# Side-chain replacements in a minibinder against L-rhamnose mutarotase

The target is an L-rhamnose mutarotase from the Terrabacteria group, an enzyme that interconverts the α and β forms of its sugar.

Target sequence: MQRVAFRLRVKPERLDEYIALHAAVWPELLSDLTAAGYRNYSIFADGPDLFGYLECDDWDAAGAAMSSSDANRRWQVWMSEFLETPVDPAAGQPLNLLRQVFFLE

The starting design is a minibinder of 71 residues: ESEAQILKRILTRLMEEDPELAAESLLGLLLRQGVSVEEVRRQLAEAESEEERIEELKRMIRALAEYMESQ

The predicted pose of the binder on its target:
């Protein structure tokens, strides 16, 4: 099991739209994320600075699975209008991964 | 501007520019509200033309926004 944390940044003028759209995530994308092995996936916002957290068994395998998701590709294209930070264009995986420095079971 | 108002604005604009994107987002929002996505898909599949499907989507967007405002 891997615990993955990452950073993203949203264009400040598009932040409210970005947040609102995450109440409307496509059912096919949700299904594909689940099938890829992502669990407990959260995104937190401190203004335009975003912090994500998820769990999976194999980050690289999940990314490979998401590379085959048409829903993921279409979602990434759309979300790219809002983001200032780059994302892996094939997998839709954030690139700014954070180092875990503490864990309590 | 409330989350419902933002979503209504975005989805309404998308219906003019990319109706498929608007439809996908509407289904996501309905799923979040606990509505059966399968029933909605069946209802939309009954449309006999793209124009009829777009009009039904517009009605659903308006109704959902009104519902969210009332919560």
């Amino acid at each position: 099991m891997q615990r993955v944390a990452f950073r993203l940044r949203v264009k400040p003028e598009r932040l409210d739209e970005y947040i609102a759209l995450h109440a409307a995530v496509w059912p096919e994308l949700l299904s594909d994320l689940t099938a890829a092995g992502y669990r407990n996936y959260s995104i937190f916002a401190d203004g335009p600075d975003l912090f994500g957290y998820l769990e999976c068994d194999d980050w690289d395998a999940a990314g490979a699975a998401m590379s085959s998701s048409d829903a993921n590709r279409r979602w990434q294209v759309w979300m790219s209008e809002f983001l200032e930070t780059p994302v892996d264009p094939a997998a839709g995986q954030p690139l700014n991964l954070l180092r875990q420095v503490f864990f309590l079971e | 501007e409330s989350e419902a108002q933002i979503l209504k604005r975005i989805l309404t604009r998308l219906m003019e520019e990319d109706p498929e994107l608007a439809a996908e987002s509407l289904l996501g929002l309905l799923l979040r509200q606990g509505v059966s996505v399968e029933e909605v898909r069946r209802q939309l599949a009954e449309a006999e033309s793209e124009e009829e499907r777009i009009e039904e989507l517009k009605r659903m967007i308006r109704a959902l926004a009104e519902y969210m405002e009332s919560q």

The site on the target runs from a helix bearing D16, E17, A20, L21 and A23, through a loop containing A24 and W26, into a helix that begins at P27. R74 and W78 join it from a later helix. Much of this surface is nonpolar, with charged groups alongside, and the binder faces it with its first two helices.

All structures and binding effects described here are computed, and none has been measured. Each candidate is made from, and compared with, the best design so far, called the template.

## Candidate 1: L7G and S25R

Computed against the template, L7G with S25R is strongly negative for binding. In the template, binder L7 in helix 1 rests against target A20 and L21, while binder S25 in helix 2 hydrogen-bonds to target W26. The candidate cannot be placed reliably on the target. Glycine removes a nonpolar side chain and tends to loosen a helix, and arginine brings bulk and charge to a serine's place. Either could be responsible, and neither is kept.

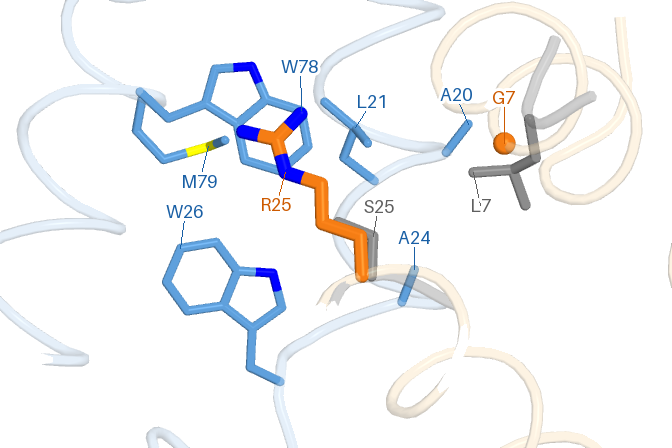
S25R and L7G are laid onto the template's pose near target A20, L21, W26 and W78, with old side chains gray, new ones orange and target residues blue. The close-ups each come from a single predicted structure, whose polar contacts are dashed; a bond that most other predictions lack is treated as absent in the text.

## Candidate 2: R13K and R32N

The predicted consequence of R13K with R32N is strengthened binding. Binder position 13 makes no lasting contact as either arginine or lysine. In helix 2, binder R32 hydrogen-bonds to the backbone of target H22, whereas N32 lies against target A23. A short, neutral amide may cost less to hold in place than a long, flexible arginine, although the effects of the two replacements cannot be separated. This candidate becomes the template.

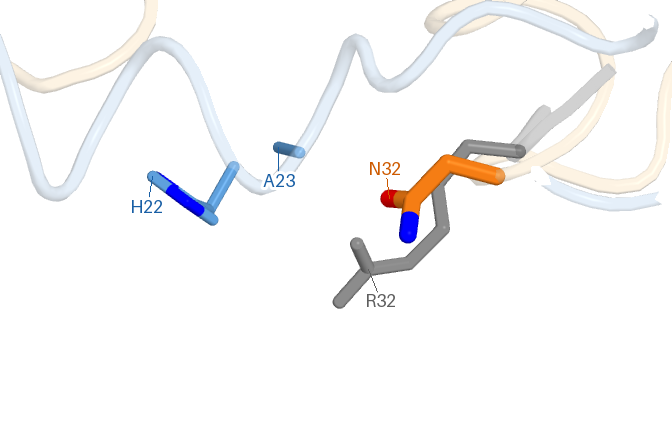
R32N is shown beside target H22 and A23.

## Candidate 3: E3V and N32R

There is reason to expect that E3V with N32R makes binding weaker. Near the start of helix 1, valine touches target A20 as glutamate does. Binder R32 recovers its hydrogen bond to the target H22 backbone and retains contact with A23, so no lost contact explains the decline. The result fits a preference for asparagine at position 32, but valine's lower helix propensity may also matter. The template stands.

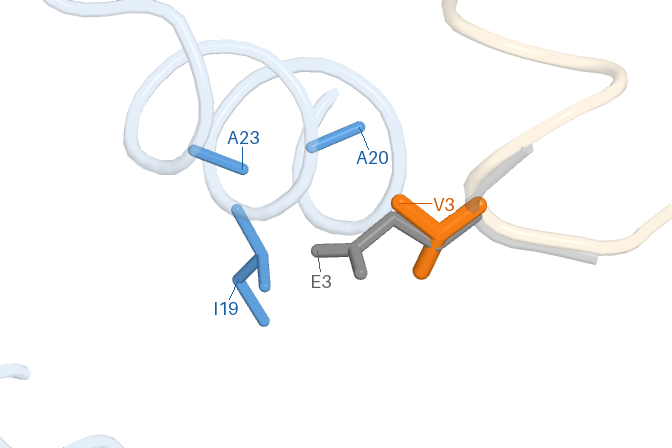
E3V is shown with target I19, A20 and A23.

## Candidate 4: R9Y and S25Y

What R9Y and S25Y produce in the model is much weaker binding. Binder R9 forms a salt bridge with target E17, which neutral tyrosine cannot reproduce. At binder position 25, a large ring displaces the serine that bonds to target W26. No dependable arrangement of the complex emerges, so lost charge pairing and crowding are only plausible causes. Both replacements are dropped.

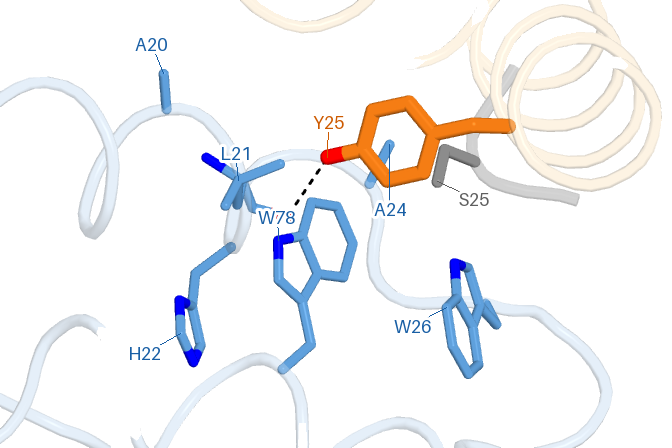
S25Y is shown among target L21, A24, W26 and W78.

## Candidate 5: R9N and L21P

With R9N and L21P, the predicted affinity of the binder falls steeply. Asparagine lacks the charge with which binder R9 pairs with target E17. Binder L21 leans on target W26 from helix 2, and proline, which has no backbone amide hydrogen, may distort that helix. The candidate's position on the target is too uncertain to reveal new contacts, and the template is retained.

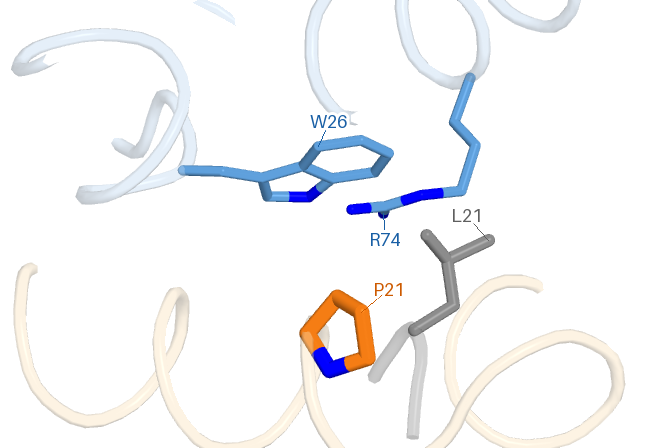
Binder L21P is shown near target W26 and R74.

## Candidate 6: K8A and L21M

The modelled complex bearing K8A and L21M is likely no tighter or looser than the template's. Binder position 8 has no persistent partner on the target before or after. At binder position 21, the template's leucine touches target W26, while methionine reaches both W26 and W78. The added contact brings no net gain in this pairing, and the candidate is set aside.

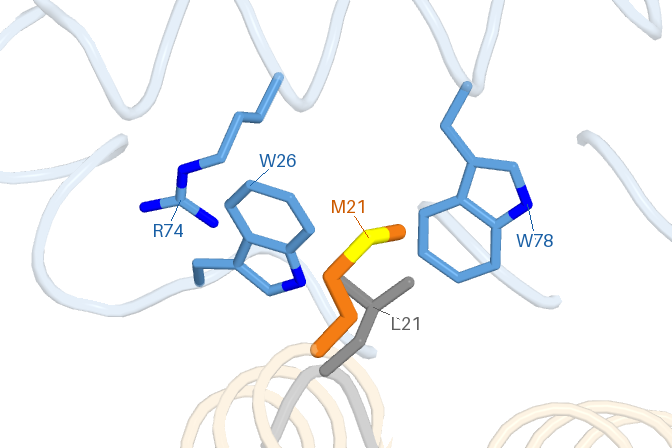
Binder L21M is shown with target W26, R74 and W78.

## Candidate 7: Q5E and L31R

Computed against the template, Q5E with L31R is flat for binding. Neither glutamine nor glutamate at binder position 5 engages the target consistently. In helix 2, binder L31 meets target P27, whereas R31 lies against target L30. One peripheral contact may simply compensate for the other. The template is unchanged.

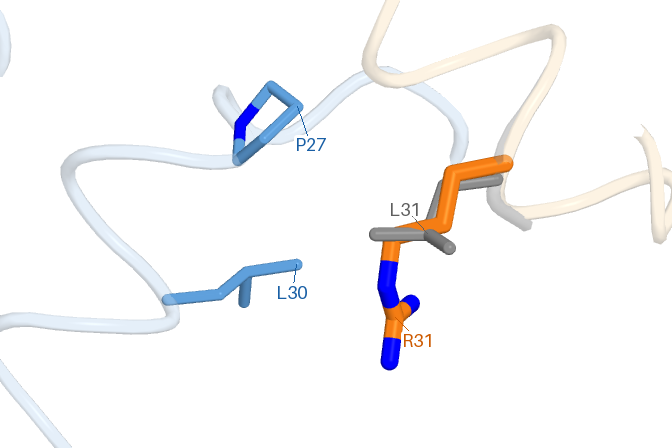
L31R is shown beside target P27 and L30.

## Candidate 8: L21M

The predicted consequence of L21M alone is strengthened binding. The binder's methionine again spans target W26 and W78, where the template's leucine meets only W26. Its flexible chain and polarizable sulfur plausibly fit well against the indole rings. Comparison with candidate 6 suggests that K8A offsets the benefit, though the contacts do not show how. L21M is carried into the template.

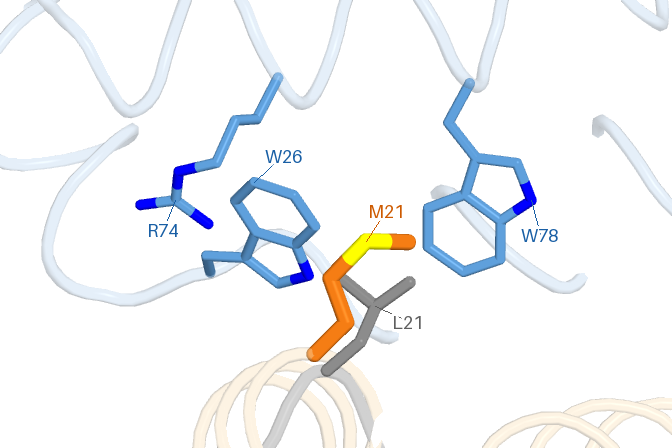
The single binder replacement L21M is shown near target W26, R74 and W78.

## Candidate 9: E24D

E24D is expected to make binding neither stronger nor weaker. In this template, binder E24 in helix 2 lies against target W26 and forms a salt bridge with R74, but also sits near the target's negatively charged E28. The shorter aspartate keeps both favorable contacts and avoids the close approach to E28. That repulsion therefore seems to cost little, and the template keeps glutamate.

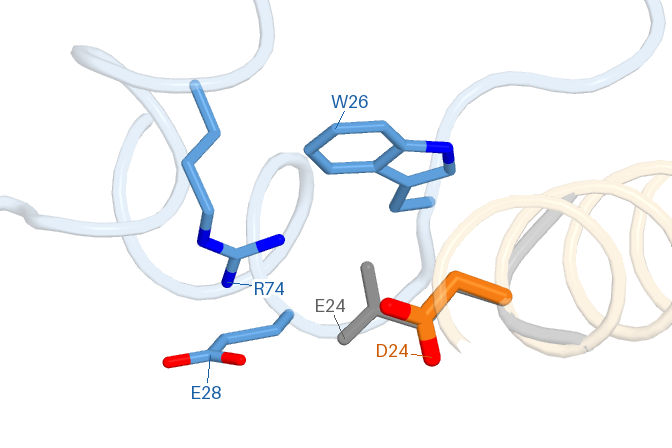
E24D is shown with target W26, E28 and R74.

## Candidate 10: M15A and L30A

What M15A and L30A produce is tighter predicted binding. Binder positions 15, in helix 1, and 30, in helix 2, make no sustained contact with the target in either form, so the contacts leave the gain unexplained. Alanine favors helices, and smaller side chains might let the binder's helices settle differently. Both replacements enter the template, with their individual contributions unknown.

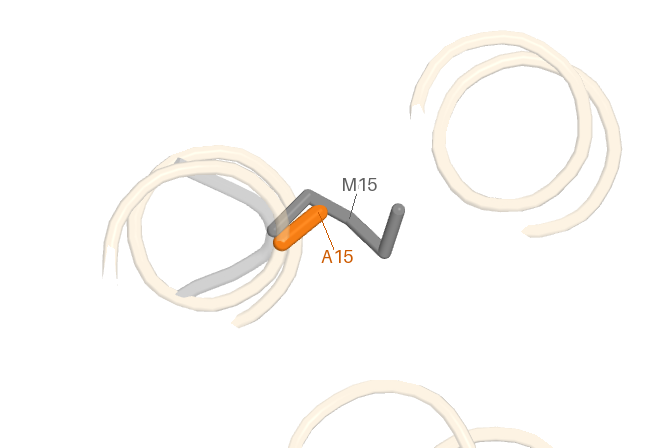
M15A is shown on the binder, with no target residue near enough to draw.

## Candidate 11: I6A and M21L

With I6A and M21L, the computed affinity falls. Binder I6 in helix 1 covers target D16, E17 and A20, whereas alanine only grazes A20. Binder L21 here reaches both target W26 and W78, so methionine's earlier advantage is probably subtler than merely touching W78. Binder L31 also picks up contact with target P27. Reduced packing at position 6 is a reasonable explanation, but undoing L21M may contribute as well. The template stands.

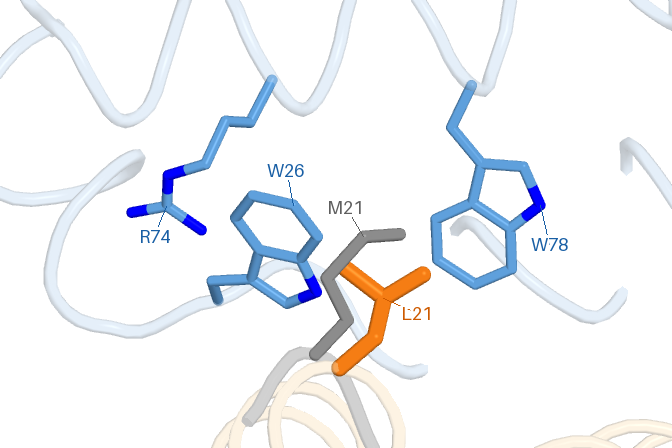
M21L is shown against target W26, R74 and W78.

## Candidate 12: S25Y

The complex bearing S25Y is predicted to be far looser than the template's. Tyrosine gives up the serine's hydrogen bond to target W26, bonds instead to the backbone of target L21, and presses against target L21, A24, W26, W75 and W78.

Further along helix 2, binder L27 loses target P27 and binder L29 loses target A23. Binder N32 trades its packing against target A23 for a hydrogen bond to that residue's backbone and a contact with A24. The ring appears to push the helix out of its seat, at a cost its own contacts cannot repay. Serine is retained.

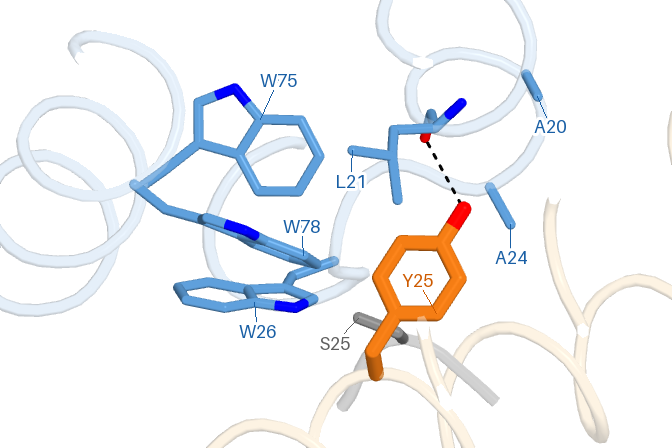
S25Y is shown among target L21, A24, W26, W75 and W78.

## Candidate 13: S25R and L29R

Computed against the template, S25R with L29R is severely negative for binding. These replacements remove the serine that bonds to target W26 and the leucine that covers target A23 and A24. The calculation yields no trustworthy bound arrangement. Two long, positive side chains a helical turn apart probably suit this close, nonpolar surface poorly, and neither is adopted.

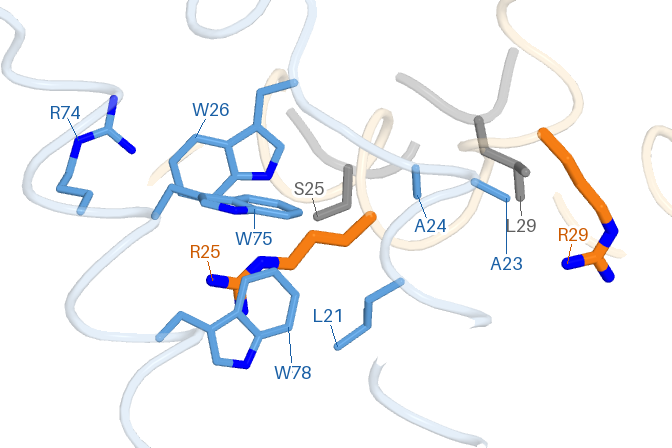
S25R and L29R are laid onto the template's pose near target A23, A24, W26 and W78.

## Candidate 14: E3Q

The modelled consequence of E3Q is preserved binding. Glutamine at binder position 3 sits against target A20 just as glutamate does. The two have similar shapes, and an alanine methyl group offers no charge to pair with, so the negative charge appears dispensable. The template keeps E3.

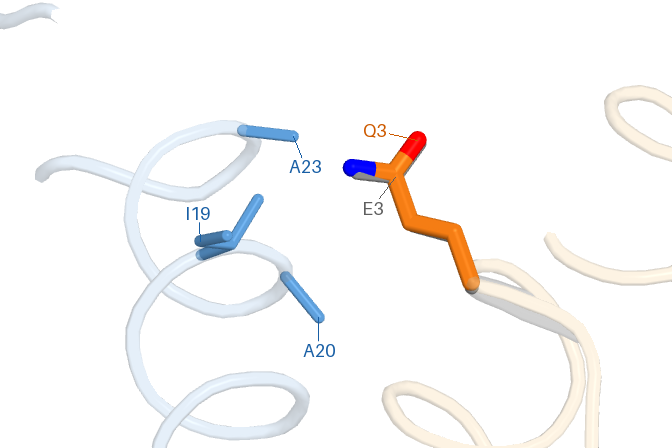
E3Q is shown beside target I19, A20 and A23.

## Candidate 15: L27M and L29F

There is reason to expect that L27M with L29F leaves binding about as strong as before. Binder M27 maintains the contact with target P27. Binder F29 touches target A24 but no longer A23, while binder L31 gains contact with target P27. This stretch of helix 2 seems to accommodate some exchange of nonpolar side chains. Neither replacement is carried forward.

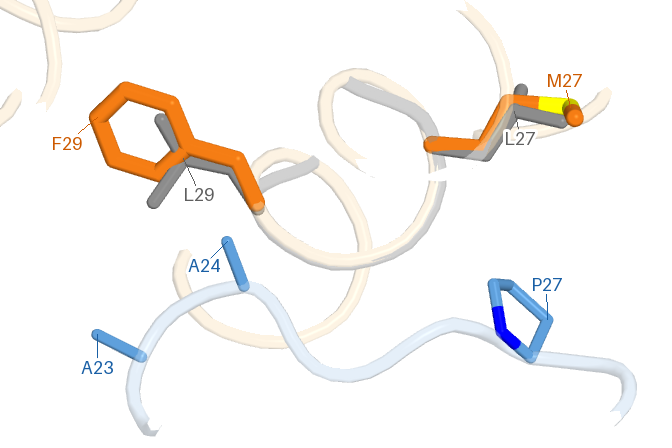
L29F and L27M are shown with target A23, A24 and P27.

## Candidate 16: A47V

What A47V produces, by prediction, is unaltered binding. Binder position 47 lies in a loop, where neither alanine nor valine holds a contact with the target. A little extra bulk there presumably leaves the interface undisturbed. The template stays as it is.

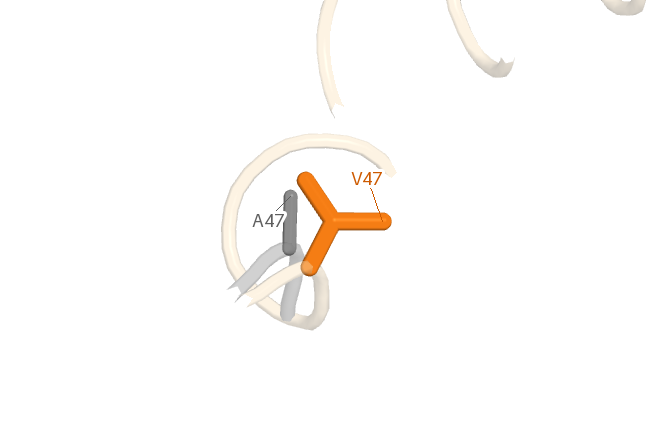
A47V is shown with no target residue close enough to appear.

## Candidate 17: M21Q

With M21Q, the predicted affinity stays about where it was. Glutamine at binder position 21 lies against target W26 and W78, as methionine does. It is polar but similarly long and flexible, which suggests that shape matters more here than sulfur or hydrophobicity. The template keeps methionine.

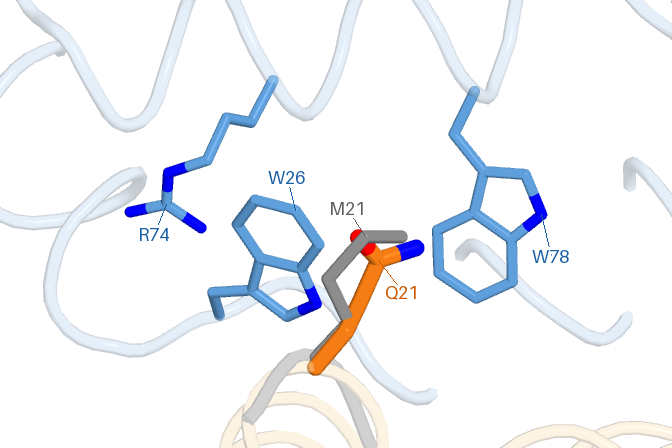
M21Q is shown near target W26, R74 and W78.

## The resulting design and the target's preferences

Candidate 10 is the best of the series, with far better predicted binding than the starting design. It carries R13K, M15A, L21M, L30A and R32N.

Final sequence: ESEAQILKRILTKLAEEDPEMAAESLLGLALNQGVSVEEVRRQLAEAESEEERIEELKRMIRALAEYMESQ

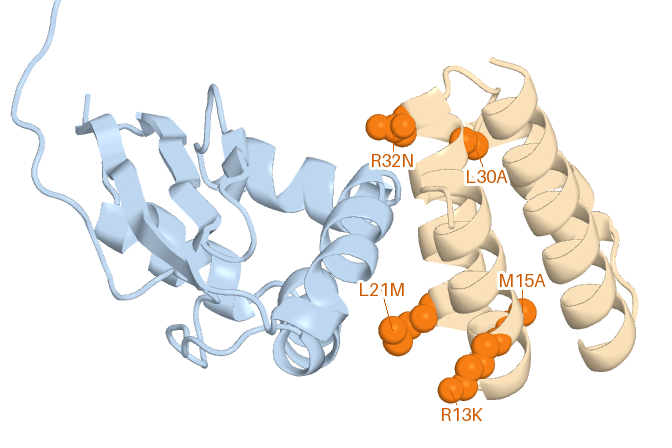
The whole complex is shown with the target pale blue, the binder pale orange and the side chains that differ from the start as orange spheres.

In helix 1, the predictions favor a nonpolar face in which binder I6, L7 and I10 cover the target helix around E17, A20 and L21, and binder L14 meets target W78. Binder R9 supplies a positive partner for target E17. Positions 6, 7 and 9 are replaced only alongside other changes, and 10 and 14 never, so their individual importance is inferred. Position 3 accepts glutamate or glutamine.

In helix 2, the clearest preference is for a small serine at binder position 25, hydrogen-bonded to target W26. Binder position 21 does best with a long, flexible methionine or glutamine across target W26 and W78, and position 24 accepts either acidic residue. Nonpolar side chains at binder positions 27 and 29 suit target P27, A23 and A24. Asparagine at binder position 32 is favored in company with K13, as is the alanine pair at 15 and 30 outside the contact surface.

The predictions argue most firmly against bulk at binder position 25, even when it adds contacts. With less certainty, they also discourage glycine or proline in the contacting helices, a shortened side chain at position 6, loss of the positive charge at 9 and arginine at 29.